Designing a nanobody against Bosea Hcp

The target is Hcp from Bosea, a ring-forming protein secreted by the type VI secretion system. The site combines the faces of several strands with neighbouring loops and the C-terminal tail.

Target sequence: MAAEDIHLKLESPSVEGDSTVKGHEKELALQSWSFGANQTASMHEATGGGKGKSSFSDVQCFMRADTASVTLLQFLAKGTHIGKGTLIQRKAGDKPLDFVTLIMEEIIVSSVSLSGSGDEATVSFSLNFAKFEYKFAAQDAKGNKGKEPSFKYDIAKVDAA

Starting nanobody: QVQLAESGGGLVQAGGSLRLSCAASGRTSRLYAMGWFRQAPGKERDFVAGIRWFSGTTYYADSVKGRFTITRDNYKNTLYLQMDSLKPEDTAVYYCKGLVRGSGYQGTDDVWGQGTLVTVSS

Predicted complex (target, then binder):
């Protein structure tokens, strides 16, 4: 598929990259992303907890290095708190569709790794966040946007024992 | 690793005040949030108050709203609970809890302090 199908916008403060894609200008153009969750039900029976615990990974991001790589390092070194991040993955075609949306809040850059080889450089980075919303849009038989269920979760609400 | 240590508990008469402290040490840059819980004899550990570490947004159990105030001091990495208008029902061991930012697929951990006893006499 076409390059630049995945974009990440980081705001408050902004991290600006080199994307020229319409509607995503100056966003971070990602090559890949990953995010996971686990449930640790019953592992803490000896401590008296009756509830399983959900745990969520940082979002792992991979991109060609651009000007954002400097800002990502700067924010990591300073521990800068980013208010909001929006990751959108799009299916290309005659009717482009944003089929994945991941919205994150209260973000820190938790890792940055820079690699160079020949005339290419890449950046791997991770985002830790306190709250997120994940949306997935189905595509109907005509290629239009169908149902878009979502899931919201607040990792940092400290109200359970 | 983040370690938590509570202090400031003691005996106080009903209507009085106490201020609890929870000192955080270690990798405190990894904190999402902190909070206070309490456990009365023979009861479950109950939520009292919490604070988001970066934003400072606070939230409270209904039973303590208007009487208790949670705050933080970023210079000392210390969480506070100001407890005013204390009632005998507030008698409990008070525990400090931290929610710590993880890395990889095991992204969060709970960290607890050892507790500090608060006794409110009538």
């Amino acid at each position: 598929m076409a390059a630049e199908d995945i974009h990440l916008k980081l705001e408050s403060p902004s991290v600006e990259g080199d994307s020229t894609v319409k509607g995503h200008e100056k966003e971070l153009a990602l090559q890949s992303w990953s995010f996971g969750a686990n449930q640790t039900a019953s592992m803490h029976e000896a401590t008296g907890g009756g509830k399983g615990k959900s745990s969520f990974s940082d979002v792992q991001c991979f991109m060609r290095a651009d000007t954002a790589s400097v800002t990502l390092l700067q924010f990591l070194a300073k521990g800068t708190h980013i208010g909001k991040g929006t990751l959108i993955q799009r299916k290309a075609g005659d009717k482009p569709l944003d089929f994945v949306t991941l919205i994150m809040e209260e973000i820190i850059v938790s890792s940055v790794s820079l690699s160079g080889s020949g005339d290419e450089a890449t950046v791997s980075f991770s985002l830790n966040f306190a709250k997120f919303e994940y949306k997935f849009a189905a595509q109907d038989a005509k290629g239009n946007k169908g149902k878009e269920p979502s899931f919201k979760y607040d990792i940092a609400k400290v109200d359970a024992a | 690793q983040v370690q938590l240590a509570e202090s400031g508990g003691g005996l106080v008469q009903a209507g009085g005040s106490l201020r609890l402290s929870c000192a955080a040490s270690g990798r405190t840059s990894r904190l999402y949030a902190m909070g206070w819980f309490r456990q009365a004899p023979g009861k479950e550990r109950d939520f009292v108050a919490g604070i988001r570490w970066f934003s400072g947004t606070t939230y409270y159990a209904d039973s303590v709203k208007g009487r208790f105030t949670i705050t933080r001091d970023n210079y000392k990495n210390t969480l506070y609970l100001q407890m005013d208008s204390l009632k005998p029902e507030d008698t409990a061991v008070y525990y400090c809890k931290g929610l710590v930012r993880g890395s990889g697929y095991q992204g969060t951990d709970d960290v607890w302090g050892q507790g500090t006893l608060v006794t409110v006499s009538s």

All structures and binding outcomes here are computed, not measured. Numbering runs sequentially along each chain, without an antibody scheme.

At the start, the binder's framework residues F37, F47 and W112 cover the target's tail, V158 to A161. Binder Y32 lies against the target's N128 to A130, and CDR2 and CDR3 contact the surface on either side. Every change below is in the binder and is made on the current lead, initially this design.

1. The R52E variant is predicted to have much lower affinity for the target. In CDR2, R52 forms salt bridges with target E106 and D154, whereas the glutamate version finds no reliable pose. Placing a negative charge near those acids is a plausible cause.

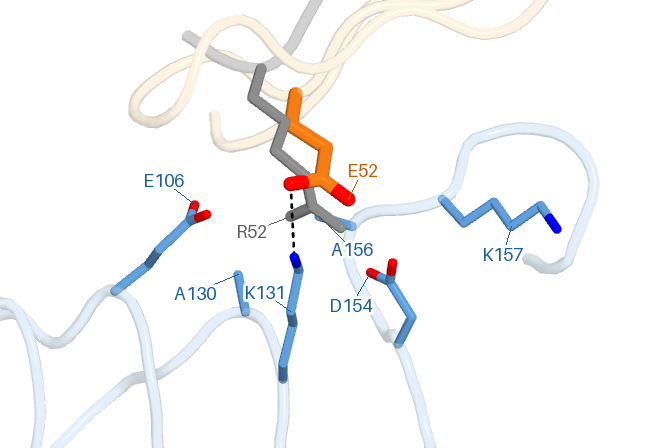
R52E near target E106, K131 and D154, with the old side chain gray, the new one orange and target residues blue. These views use one predicted model apiece and draw its polar contacts as dashes; the text follows the consensus of the predictions, so the two can differ.

2. Y32M+R52E appears to improve predicted binding and becomes the current lead. In CDR1, M32 gives up the tyrosine's hydrogen bonds to target N128 and F129 but still packs against A130 and A156. E52 pairs with target K131, despite nearby D154, and the backbone of binder G107 gains a hydrogen bond to target N128. Since R52E alone fares badly, the flexible methionine may let the loops settle where glutamate can reach the lysine.

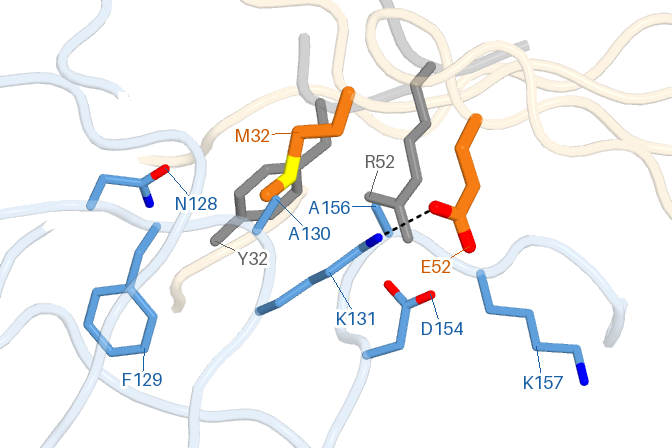
Y32M+R52E with target N128, A130, K131, D154 and A156.

3. With L99F, the binder is expected to grip far more loosely than the current lead. L99 in CDR3 rests on target A156 and V158, while F99 yields no dependable placement. A rigid ring may be too bulky there.

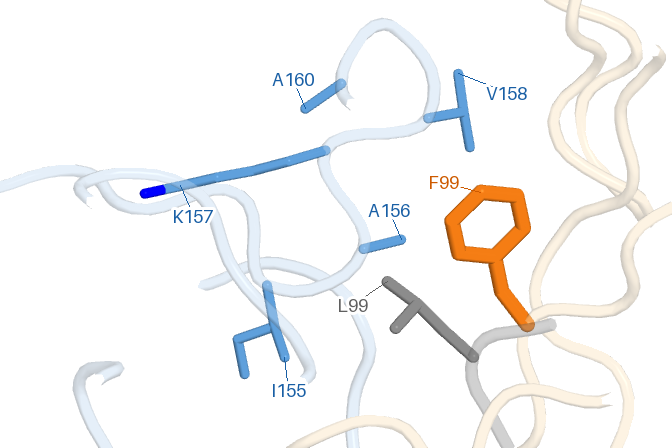
L99F beside target A156 and V158.

4. G102T is probably a much worse binder, by prediction. G102 in CDR3 only grazes target N128, and the threonine complex is unresolved. Contacts explain little, though the loop may need glycine's backbone freedom.

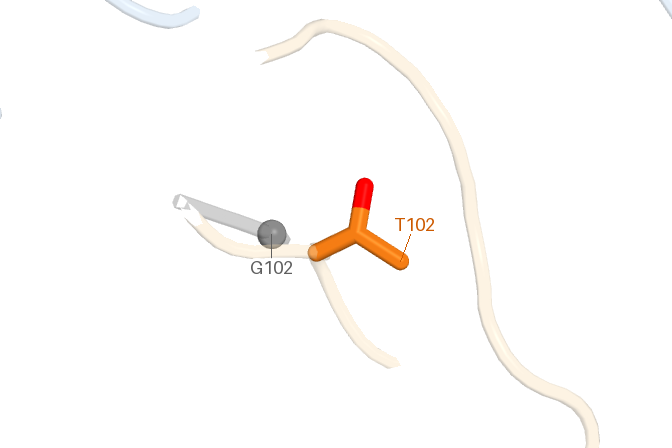
G102T, with no target residue close enough to be drawn.

5. In the modelled complex, L99Y lowers affinity. The tyrosine keeps target V158 but loses A156, and the binder shifts. Its Q106 gains contact with target F56 and its Y59 with V158, but A33 leaves target A156 and F37 leaves V158 and A160. The larger ring seems to disturb the fit along the tail.

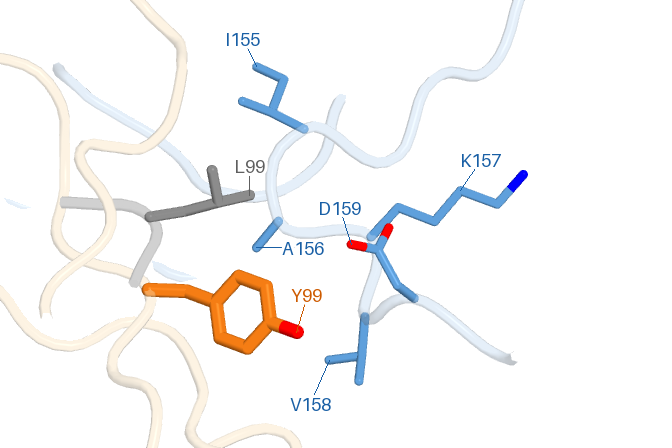
L99Y alongside target I155 to D159.

6. S55G appears to impair predicted binding severely. This CDR2 serine merely brushes target E106, and glycine makes no lasting contact. The hydrogen bond from binder G107 to target N128 also disappears, suggesting an indirect effect through loop shape.

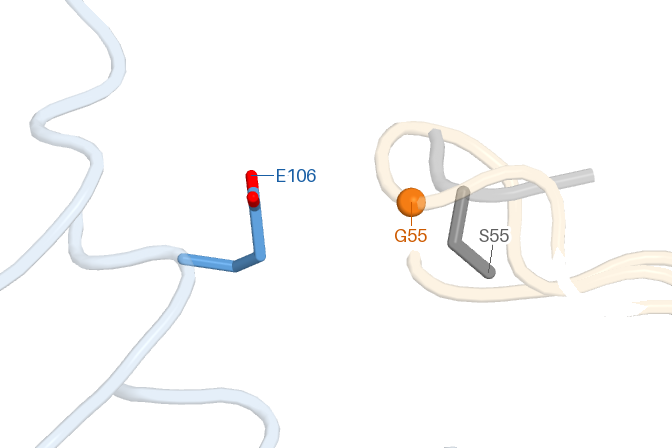
S55G near target E106.

7. Once F54M is made, the expected grip is far weaker. F54 in CDR2 lies against target H81 and E106, and methionine leaves the pose uncertain. A flat ring probably suits the histidine better than a flexible chain does.

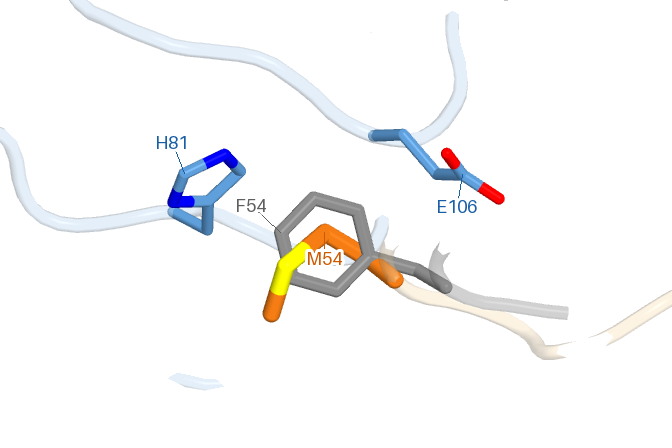
F54M with target H81 and E106.

8. L99N+G102T is predicted to be a much poorer binder, with no credible pose. Asparagine puts a polar group where leucine meets target A156 and V158. However, G102T is very damaging by itself, so the asparagine's share cannot be judged.

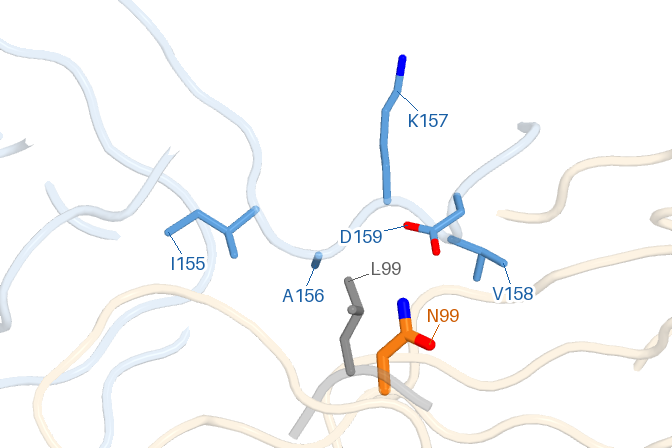
L99N beside target A156, K157 and V158.

9. For the modelled complex, Y59N enhances affinity and becomes the current lead. By now the CDR2 tyrosine only packs against target K157. Asparagine keeps that contact and adds a hydrogen bond to the backbone of target V158, which its short amide seems well placed to reach.

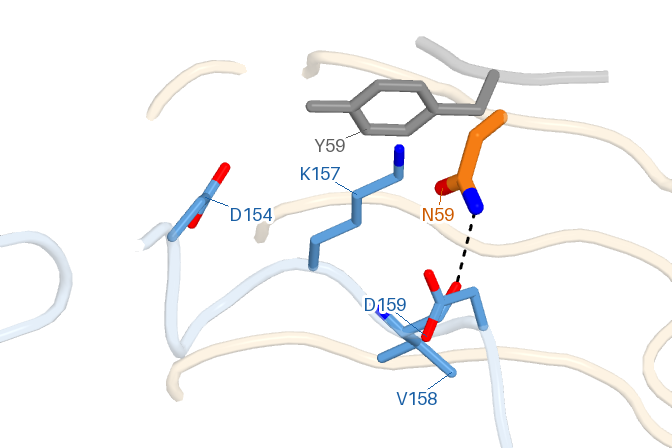
Y59N with target K157, V158 and D159.

10. M32Y appears to weaken predicted binding greatly. M32 nestles against target A130, I155 and A156, and restoring tyrosine leaves no convincing pose. As in the first variant, Y32 and E52 seem to be a poor combination.

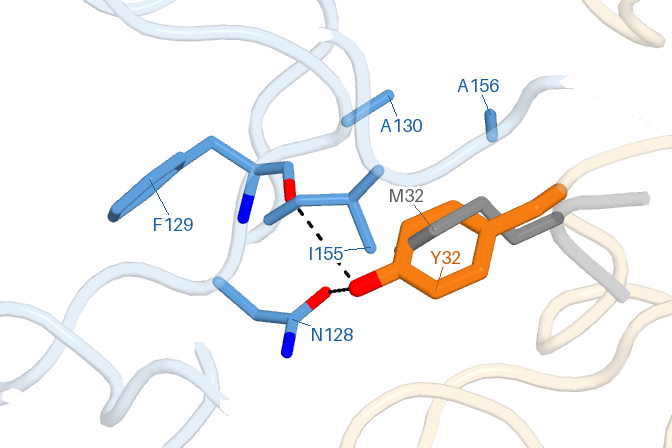
M32Y near target A130, I155 and A156.

11. With L99Q in place, the binder should hold much more loosely, according to the prediction. Glutamine still touches target V158 but loses A156. Its polar tip is presumably a poor match for this nonpolar patch.

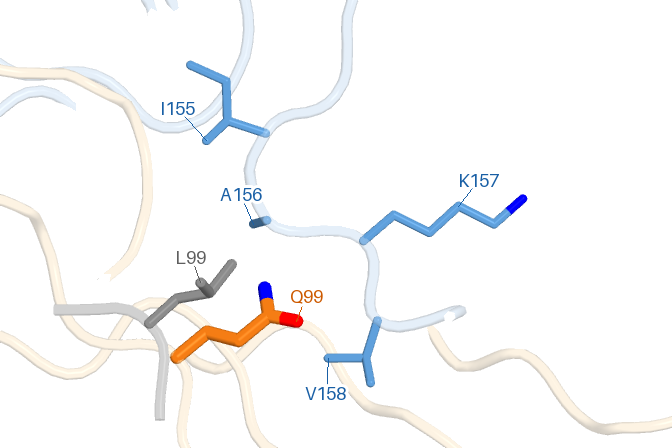
L99Q next to target A156 and V158.

12. G35L is likely a far worse binder in the computed comparison. G35, at the end of CDR1, makes only glancing contact with target V158, and the leucine variant has no trustworthy pose. There may be no room for a side chain between the nanobody and the tail.

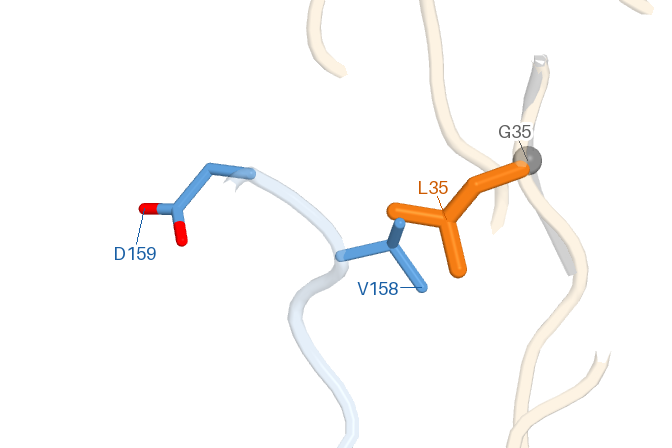
G35L, laid onto the earlier design's pose, with target V158 and D159.

13. The E52R variant is predicted to reduce affinity. Arginine trades the salt bridge to target K131 for its original ones to E106 and D154, and binder T108 gains a backbone hydrogen bond to target K53. However, binder M32 loses target I155, and G107 loses its bond to N128. Alongside M32, glutamate seems to support the better overall fit, despite less favourable charges nearby.

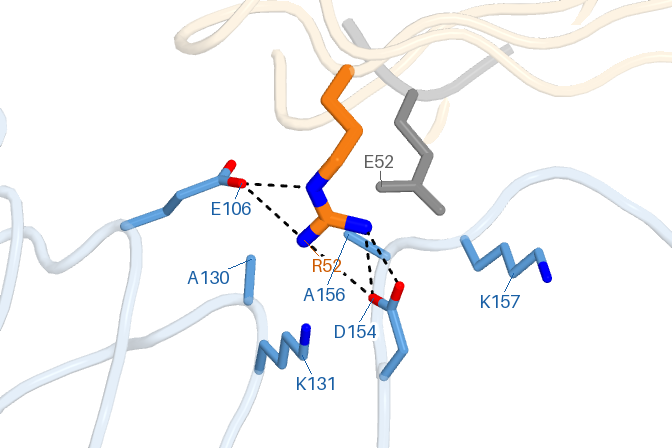
E52R among target E106, K131 and D154.

14. F54Y appears to leave predicted binding about unchanged, and the current lead keeps F54. Both rings pack against target H81, and the hydroxyl finds no partner. Together with F54M, this suggests that the ring is what matters.

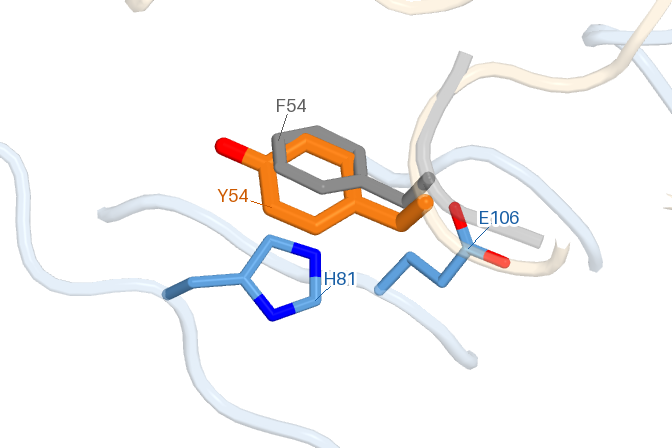
F54Y with target H81 and E106.

15. Once Q106F+G107K is made, the modelled grip is much looser. In CDR3, Q106 has no persistent contact, while F106 spreads over target G36 to N38, S55 and S57. K107 forms a salt bridge with target D58, but the glycine's backbone hydrogen bonds to F56 and N128 are gone. That loss may outweigh the gains, although neither change is tested alone.

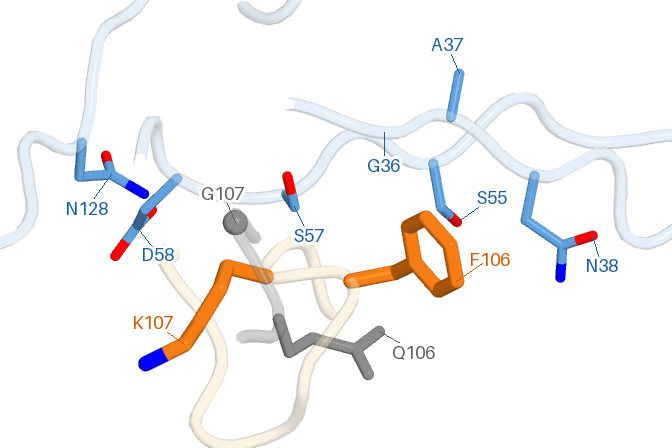
Q106F+G107K with target G36 to N38, S55, S57, D58 and N128.

16. E52I is computed to be a much worse binder, with no settled pose. Isoleucine cannot replace the salt bridge to target K131. Glutamate and arginine can each find a charged partner here, which a nonpolar side chain cannot.

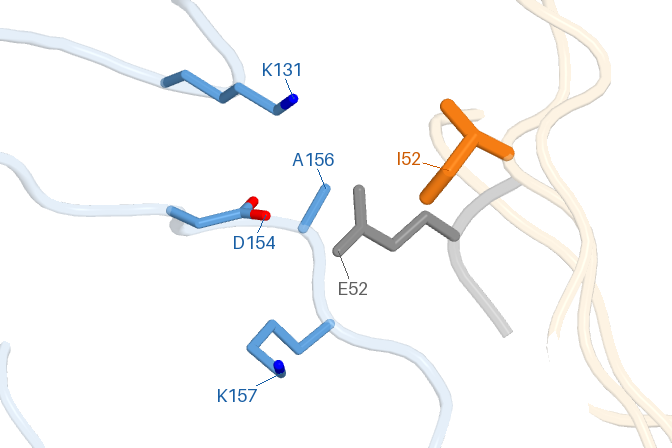
E52I near target K131, D154 and A156.

17. In complex with the target, Y105Q is predicted to raise affinity and becomes the current lead. The CDR3 tyrosine skims target S57 and Q60, and glutamine is just as lightly engaged with S55 to S57. Binder L99 even loses target V158, so these contacts do not explain the gain.

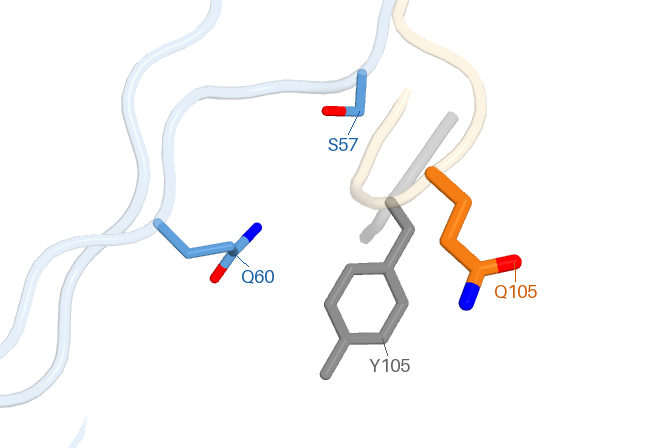
Y105Q near target S57 and Q60.

The best design overall carries Y32M+R52E+Y59N+Y105Q. It is predicted to bind far better than the starting nanobody, with moderate confidence in its interface.

Final nanobody: QVQLAESGGGLVQAGGSLRLSCAASGRTSRLMAMGWFRQAPGKERDFVAGIEWFSGTTNYADSVKGRFTITRDNYKNTLYLQMDSLKPEDTAVYYCKGLVRGSGQQGTDDVWGQGTLVTVSS

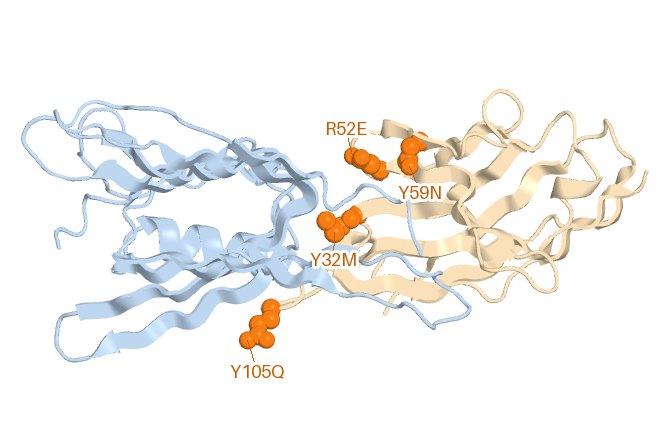
The final complex, with the target pale blue, the binder pale orange and side chains that differ from the start as orange spheres.

Against this target, the predictions favor a close nonpolar fit along the tail. Binder F37, F47 and W112 cover target V158 to A161, while M32, A33 and L99 gather around A156. Leucine does better at 99 than aromatic or polar replacements, and glycine does better than leucine at 35.

In CDR2, they favor glutamate at 52 facing target K131, provided it comes with methionine at 32. Position 54 wants an aromatic ring against target H81, and 59 a short amide that reaches the backbone of V158.

In CDR3, the final model has binder G104 and G107 bonding through their backbones to target D58, F56 and N128. Binder R101 also bonds to N128, and D110 pairs with target K53, although neither is varied here. Glutamine is preferred to tyrosine at 105.

The predictions argue against pairing Y32 with E52, putting isoleucine at 52, or enlarging 106 and 107 together. They also favor keeping binder S55 and G102, which hardly touch the target but may maintain the shape of their loops.